User: The target is dephospho-CoA kinase from Limosilactobacillus: MTKLIGLTGGIATGKSTVSTLLRLSGYPVIDADQLVRQLQTAHSKGLERLTAVFGSGILNADQTLNRQALGSLVFSDQTKLAKLNMVMQPLIRDEIWRQVKNYQKQQIPYVILDAPLLFEENYADECDLVVVVATDHQIQVQRLMKRNGYSQAEAEQRIDSQMPLAEKKRLADIVIDNNGSKEELKRQVAGLIDQMHNNRL

The starting nanobody is: QVQLQESGGGLVQPGGSLRLSCAASGSIPSNTDLGWYRQVPGKERELVATINRYGIETFADSARGRFTISRGNAKNTVYLQMNNLKPEDTAVYYCWSKLLGYVIYETWGQGTQVTVSS

A model of the two together, with the target as the first chain:
Amino acid sequence: MTKLIGLTGGIATGKSTVSTLLRLSGYPVIDADQLVRQLQTAHSKGLERLTAVFGSGILNADQTLNRQALGSLVFSDQTKLAKLNMVMQPLIRDEIWRQVKNYQKQQIPYVILDAPLLFEENYADECDLVVVVATDHQIQVQRLMKRNGYSQAEAEQRIDSQMPLAEKKRLADIVIDNNGSKEELKRQVAGLIDQMHNNRL
Amino acid sequence: QVQLQESGGGLVQPGGSLRLSCAASGSIPSNTDLGWYRQVPGKERELVATINRYGIETFADSARGRFTISRGNAKNTVYLQMNNLKPEDTAVYYCWSKLLGYVIYETWGQGTQVTVSS
């Protein structure tokens, strides 16, 4: 039976490095953000269903999603926000399970669901295990300031726009702490990969 | 369309206090960050304080220790208590919201003037 491993973290925790290392080790990685974006592109199944629910007023002239129009509708009316969630969540879940079933036919033992918003968008309940990549708050702040040129307050606001990392760690089955060097992170990930190769998860 | 409306601005002497209020014309979704930015003419808007859905507060260094932020019970209001005001706090203060999730949507109030001078 193929196990679905949820991979998440916080902003600037190094989750993408972990995801890349897992992919390079030969495990399939499903990118949840990419799925959401694909479902909101012109002519996608997701945008067609959103248009059926909300009307053509959510479209630009070129048939792409007018994010301001959709956002204004759902911000104004929590019933409409619930409808947005009711359209998107099943489509994403269906696509995740379609891919997992295909990997199960190939007898692949583990599939990674790479989802920055794993908890916030309620994907964690679909997973057999949850891995959280975590970093101390001040390290996150410093990384964002260096990477993006943010002030300290701007970096803090971006970090705080997501579920608190401490809460994610409490809910995780496995925590990878990325407070040290890249080499230390690679060693932790190698340990996880070794457990996966030996079917110990 | 939900609109954000600020109130509570005005003229105050250095060392004084003001309480800014922001009311949404309807209920704000729970997955929404709220806060306050300010703008001095000729400069970009800058973050003053935010509060997320979990109650986590963020303050600019200039505000930390002097300002507090809170969210109303119905979650359609946000307040900024400004104490020990200084001339450099003079600006237009904007209520801000950011909806998260499958669509990201920011909206701003019209602004309220705060002037700190003798």
């Amino acid at each position: 039976m193929t196990k679905l491993i949820g991979l998440t973290g916080g902003i600037a925790t190094g989750k993408s490095t972990v995801s890349t290392l897992l992919r390079l080790s030969g495990y399939p990685v499903i990118d949840a953000d990419q799925l959401v974006r694909q479902l909101q592109t012109a002519h996608s199944k997701g945008l067609e269903r959103l248009t059926a629910v909300f009307g053509s007023g959510i479209l630009n002239a070129d048939q792409t999603l007018n994010r301001q129009a959709l956002g204004s509708l759902v911000f104004s009316d929590q019933t409409k926000l619930a409808k947005l969630n009711m359209v998107m969540q099943p489509l994403i879940r269906d696509e995740i399970w379609r891919q997992v079933k295909n990997y199960q036919k190939q007898q692949i033992p583990y599939v990674i669901l790479d989802a920055p918003l794993l908890f916030e968008e309620n994907y964690a309940d679909e997973c057999d295990l949850v891995v959280v990549v975590a970093t101390d708050h001040q390290i996150q702040v410093q990384r964002l300031m260096k990477r993006n040129g943010y002030s300290q307050a701007e970096a803090e606001q971006r970090i705080d726009s997501q579920m608190p990392l401490a809460e994610k760690k409490r809910l995780a089955d496995i925590v990878i702490d990325n407070n040290g060097s890249k080499e230390e992170l690679k060693r932790q990930v190698a340990g996880l990969i070794d457990q996966m190769h030996n079917n110990r998860l | 369309q939900v609109q954000l409306q600020e109130s509570g601005g005005g003229l105050v002497q250095p060392g004084g206090s003001l309480r800014l209020s922001c009311a949404a014309s309807g209920s704000i979704p729970s997955n929404t960050d709220l806060g306050w930015y300010r703008q001095v003419p000729g400069k970009e808007r800058e973050l003053v304080a935010t509060i997320n859905r979990y109650g986590i507060e963020t303050f600019a260094d200039s505000a930390r220790g002097r300002f507090t932020i809170s969210r109303g019970n119905a979650k359609n209001t946000v307040y900024l208590q400004m104490n020990n005001l200084k001339p450099e706090d003079t600006a237009v203060y904007y209520c801000w919201s950011k909806l998260l999730g499958y669509v990201i949507y920011e909206t701003w109030g019209q602004g309220t003037q705060v002037t700190v001078s003798s």

Where do they meet?

Advisor: On a mostly helical surface. With each chain numbered sequentially, the binder's CDR1 and CDR3 gather around target F75, CDR3 also reaches target M88 and E121, and CDR2 lies along target E156 to P164. All structures and binding outcomes here are computed, not measured.

User: Does the T58H/Y102R mutant bind worse than the start?

Advisor: Yes, it is predicted to be far worse. Beforehand, CDR2's T58 hydrogen-bonds to target D160, while CDR3's Y102 nestles among target V36, L84, M88 and I92 and hydrogen-bonds to target E121 and Y123. The mutant has no reliable placement. Arginine may suit that largely nonpolar pocket poorly, but either change could be responsible.

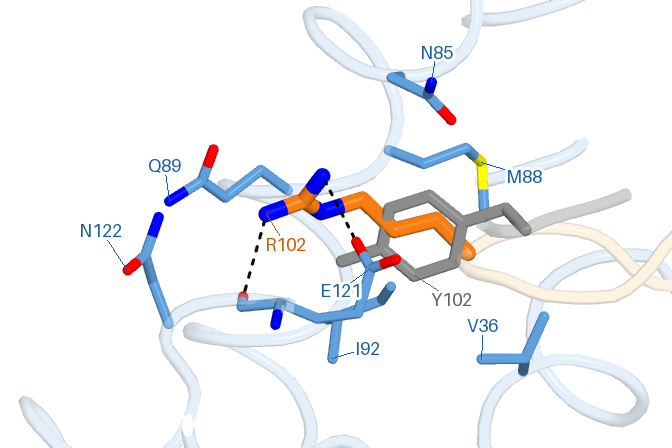
Y102R near target V36, M88, I92 and E121, with the old side chain gray, the new one orange and target residues blue. The close-ups each come from a single predicted structure, whose polar contacts are dashed; some don't hold up in repeat predictions, and the text doesn't count them.

User: Is Y102K alone an improvement?

Advisor: No, it is a large predicted step backward, with no dependable pose. Although target E121 offers an opposite charge, lysine probably cannot replace the ring's fit against the pocket's nonpolar walls.

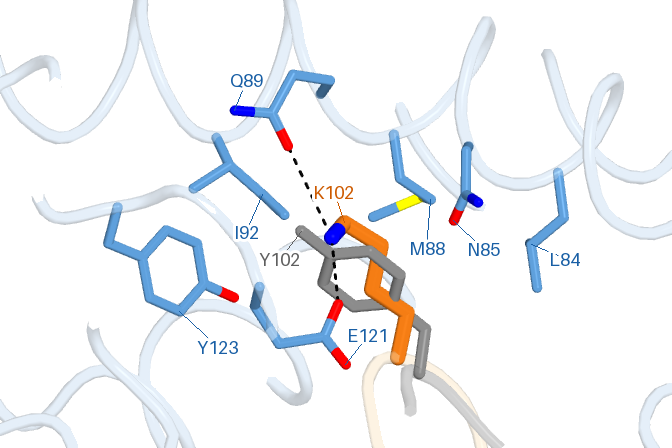
Y102K among target L84, M88, E121 and Y123.

User: Can D33L/S97K be regarded as beneficial?

Advisor: No, it is modelled as strongly detrimental. D33 in CDR1 and S97 in CDR3 only graze target S161 and F75, respectively, and their replacements press closer against the same partners. Those contacts don't explain the decline.

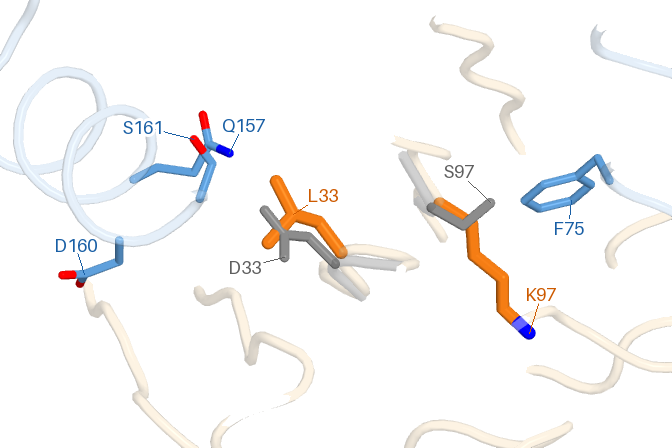
D33L/S97K with target F75, Q157, D160 and S161.

User: Does Y105V disrupt association?

Advisor: Yes, predicted association is badly disrupted. CDR3's Y105 lies across target Q68, G71, S72 and F75, and the valine mutant cannot be placed with confidence. Glycine leaves an open patch on a helix, which a broad ring probably covers better than a short, branched side chain.

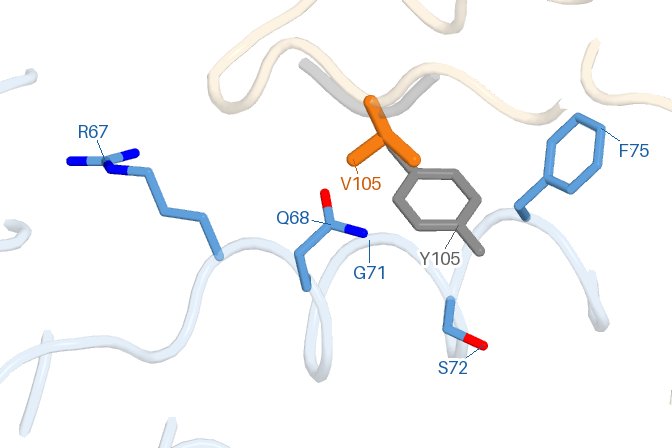
Y105V laid onto the earlier pose, beside target Q68, G71, S72 and F75.

User: Is T32E worse than the working design?

Advisor: Yes, binding is expected to be far worse. T32 in CDR1 brushes target F75, and no convincing pose emerges with glutamate. A longer, charged side chain may be costly beside that hydrophobic ring.

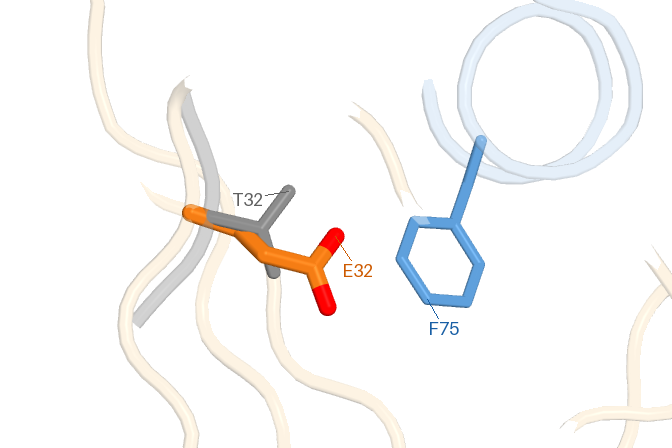
T32E laid onto the earlier pose, next to target F75.

User: Does L99F improve binding?

Advisor: No, it is predicted to be on par. This CDR3 position keeps its contact with target F75 and adds target L81. Binder T32 also settles against target F75, but binder V103 loses target L84. The gains and loss may cancel, and the start remains the working design.

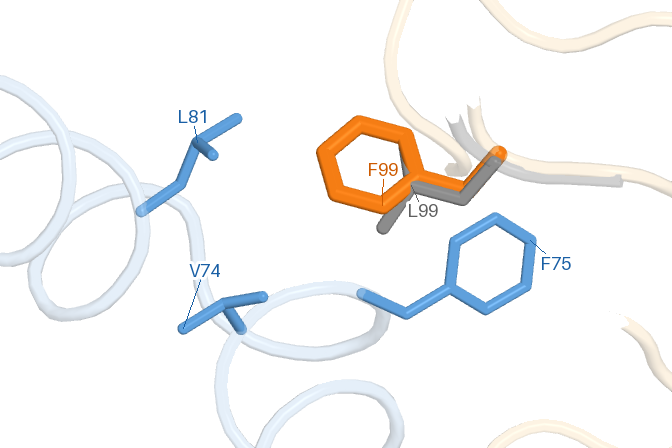
L99F near target V74, F75 and L81, with the old binder laid onto the new pose.

User: Is R53Q beneficial for engaging the target?

Advisor: Yes, it is computed to be beneficial. CDR2's R53 has no stable partner, and glutamine only skims target S161. Elsewhere, binder D33 gains hydrogen bonds to target Q157 and S161, and framework L47 meets target E154, while binder L99 loosens from target F75. The benefit may therefore be indirect, with neighbours seating better once the long, charged arginine is gone. R53Q joins the working design.

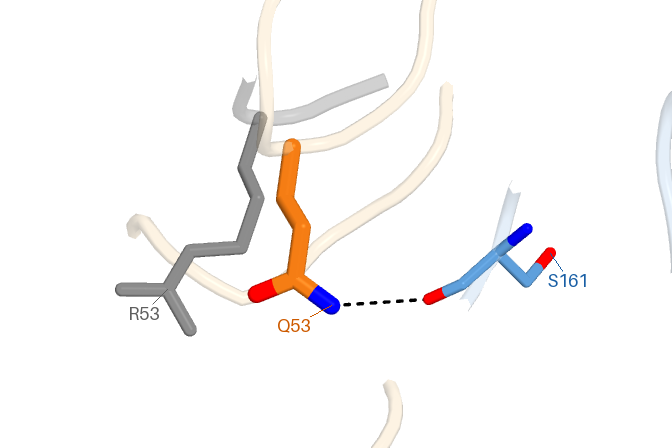
R53Q beside target S161.

User: Does adding L99Q/Y102F disrupt association?

Advisor: Yes, severely, in the prediction. Binder position 99 touches the target only lightly either way. F102 keeps the backbone hydrogen bond to target Q40 but loses the bond to target E121 and the packing against target L84 and I92. That suggests the tyrosine hydroxyl matters, though L99Q may share the blame.

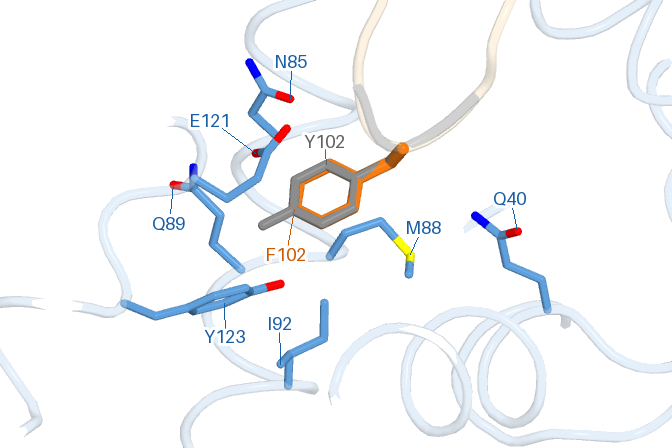
Y102F with target Q40, M88, I92 and E121.

User: Is T107W worse at binding?

Advisor: Yes, it is modelled as far worse. T107 in CDR3 rests against target F75, and the mutant has no trustworthy pose. Tryptophan may be too bulky where several binder residues already converge.

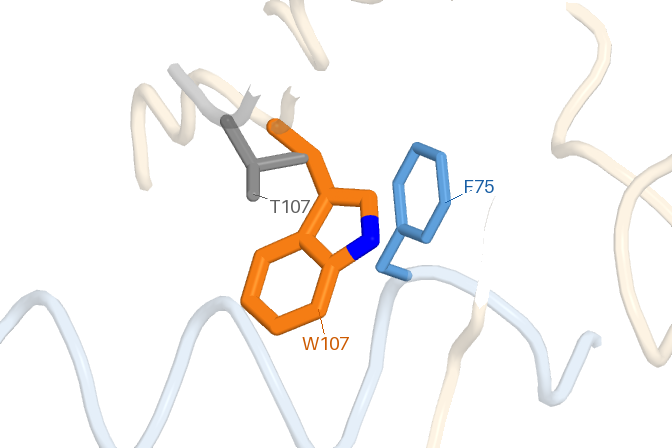
T107W beside target F75.

User: Is Y105N an improvement over the working design?

Advisor: No, predicted binding takes a large step backward. Asparagine retains target G71 but gives up target Q68, S72 and F75, and added CDR2 contacts with target D160 don't compensate. As with valine, the ring's breadth seems to be missed.

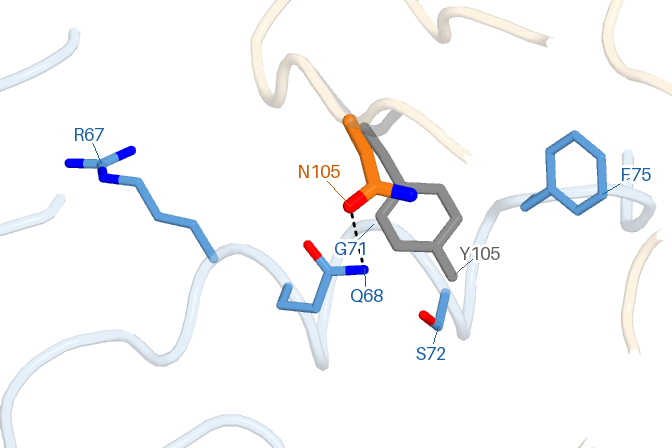
Y105N facing target Q68, G71, S72 and F75.

User: Can G26Y be considered beneficial?

Advisor: No, it is predicted to be inconsequential. In CDR1, tyrosine turns a glancing contact with target S76 into packing. Binder D33, N52 and T58 also gain contacts, while framework L47 loses target E154. Extra contact need not help, and the change is not kept.

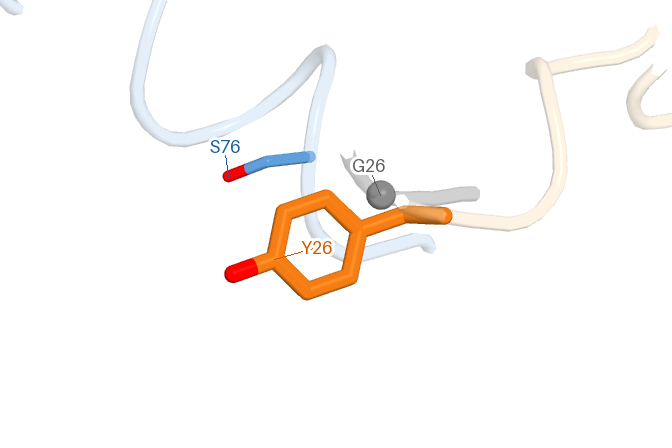
G26Y next to target S76.

User: Does T58P/V103T disrupt association?

Advisor: Yes, modelled association suffers greatly, leaving the pose uncertain. In the working design, T58 touches target A153, and CDR3's V103 sits against target R67, L70, G71 and L84. Proline could distort the binder's strand, and threonine brings a hydroxyl near leucines, but their effects can't be separated.

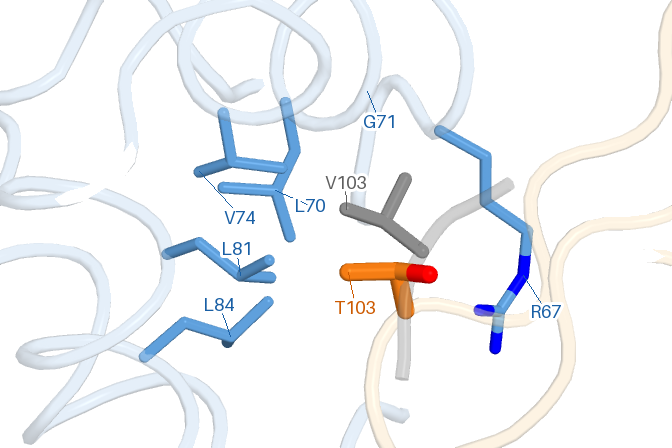
V103T among target R67, L70, G71 and L84.

User: Is N31M/Y105Q worse than the working design?

Advisor: Yes, far worse by prediction. CDR1's N31 lightly touches target L81 beforehand, and Y105 covers the helix around target G71. The mutant finds no reliable pose. This fits the other losses of that ring, although N31M may contribute.

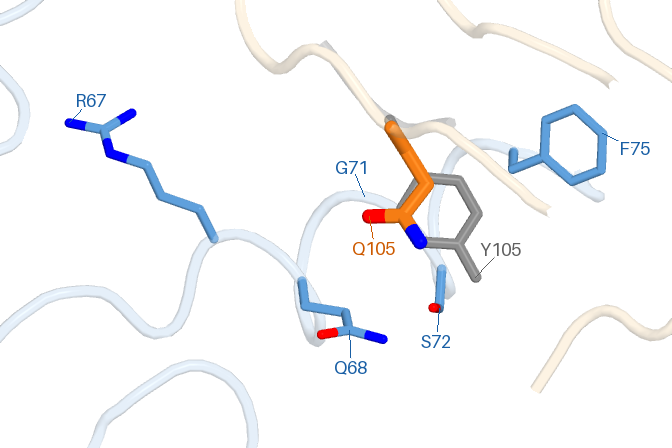
Y105Q beside target Q68, G71, S72 and F75.

User: Is P29A/N52S an improvement?

Advisor: Yes, a predicted improvement, and both changes are carried forward. In CDR1, A29 keeps proline's contacts with target F75 and L81 and adds a backbone-to-backbone hydrogen bond with target F75, plausibly because alanine has the amide hydrogen proline lacks. Binder S27 now pairs with the backbone of target S76 and D77, and binder S30 bonds to target Q78, though binder V103 loses target L84. In CDR2, S52 preserves the bond to target D160's backbone and also packs against that residue. Neither change can be credited alone.

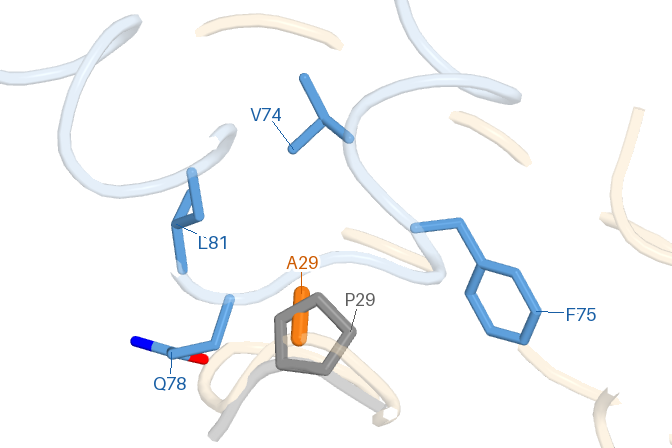
P29A with target V74, F75, Q78 and L81.

User: Is S27W/Y102L beneficial on top of that?

Advisor: No, it is computed to be detrimental. W27 lies against target S76, D77 and Q78 but lacks serine's backbone bonds, and binder A29 loses its packing. L102 retains only target M88 from tyrosine's pocket, without the hydrogen bonds. Either loss could matter.

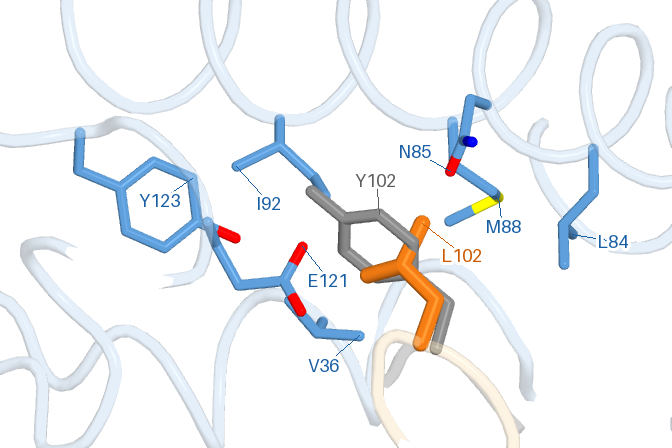
Y102L among target V36, M88, E121 and Y123.

User: Which design comes out best, and what does this target want?

Advisor: The P29A/N52S/R53Q design, predicted to bind far better than the start, with a confidently modelled interface: QVQLQESGGGLVQPGGSLRLSCAASGSIASNTDLGWYRQVPGKERELVATISQYGIETFADSARGRFTISRGNAKNTVYLQMNNLKPEDTAVYYCWSKLLGYVIYETWGQGTQVTVSS

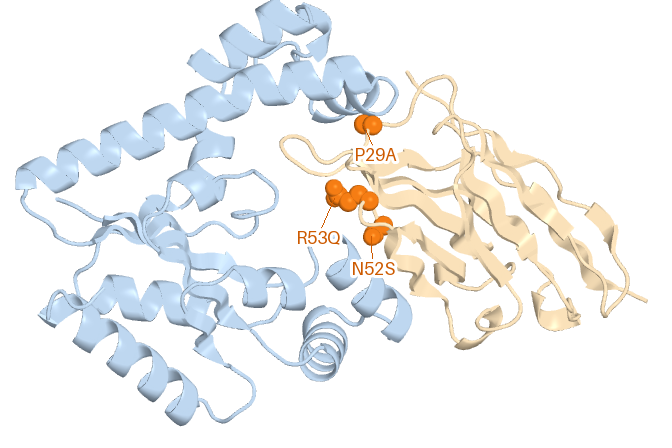
The final complex, with the target pale blue, the binder pale orange and side chains that differ from the start as orange spheres.

The predictions favor tyrosines at binder positions 102 and 105. Y102 fills the pocket around target M88 while bonding to target E121 and Y123, and Y105 covers the helix at target G71. Every mutant replacing either fares worse. Between them, nonpolar V103 rests against target L70.

Around target F75, they favor hydrophobic packing from binder I28, A29 and L99, with phenylalanine tolerated at 99, and compact residues at 32 and 107. The best design also hydrogen-bonds its CDR1 backbone to target F75 through Q78.

Along target Q157 to S161, they favor modest polar side chains able to hydrogen-bond: binder D33, S52, T58, and glutamine rather than arginine at 53.

They argue against positive charge at binder position 102, glutamate at 32, tryptophan's bulk at 107, and trading either anchoring tyrosine for something smaller.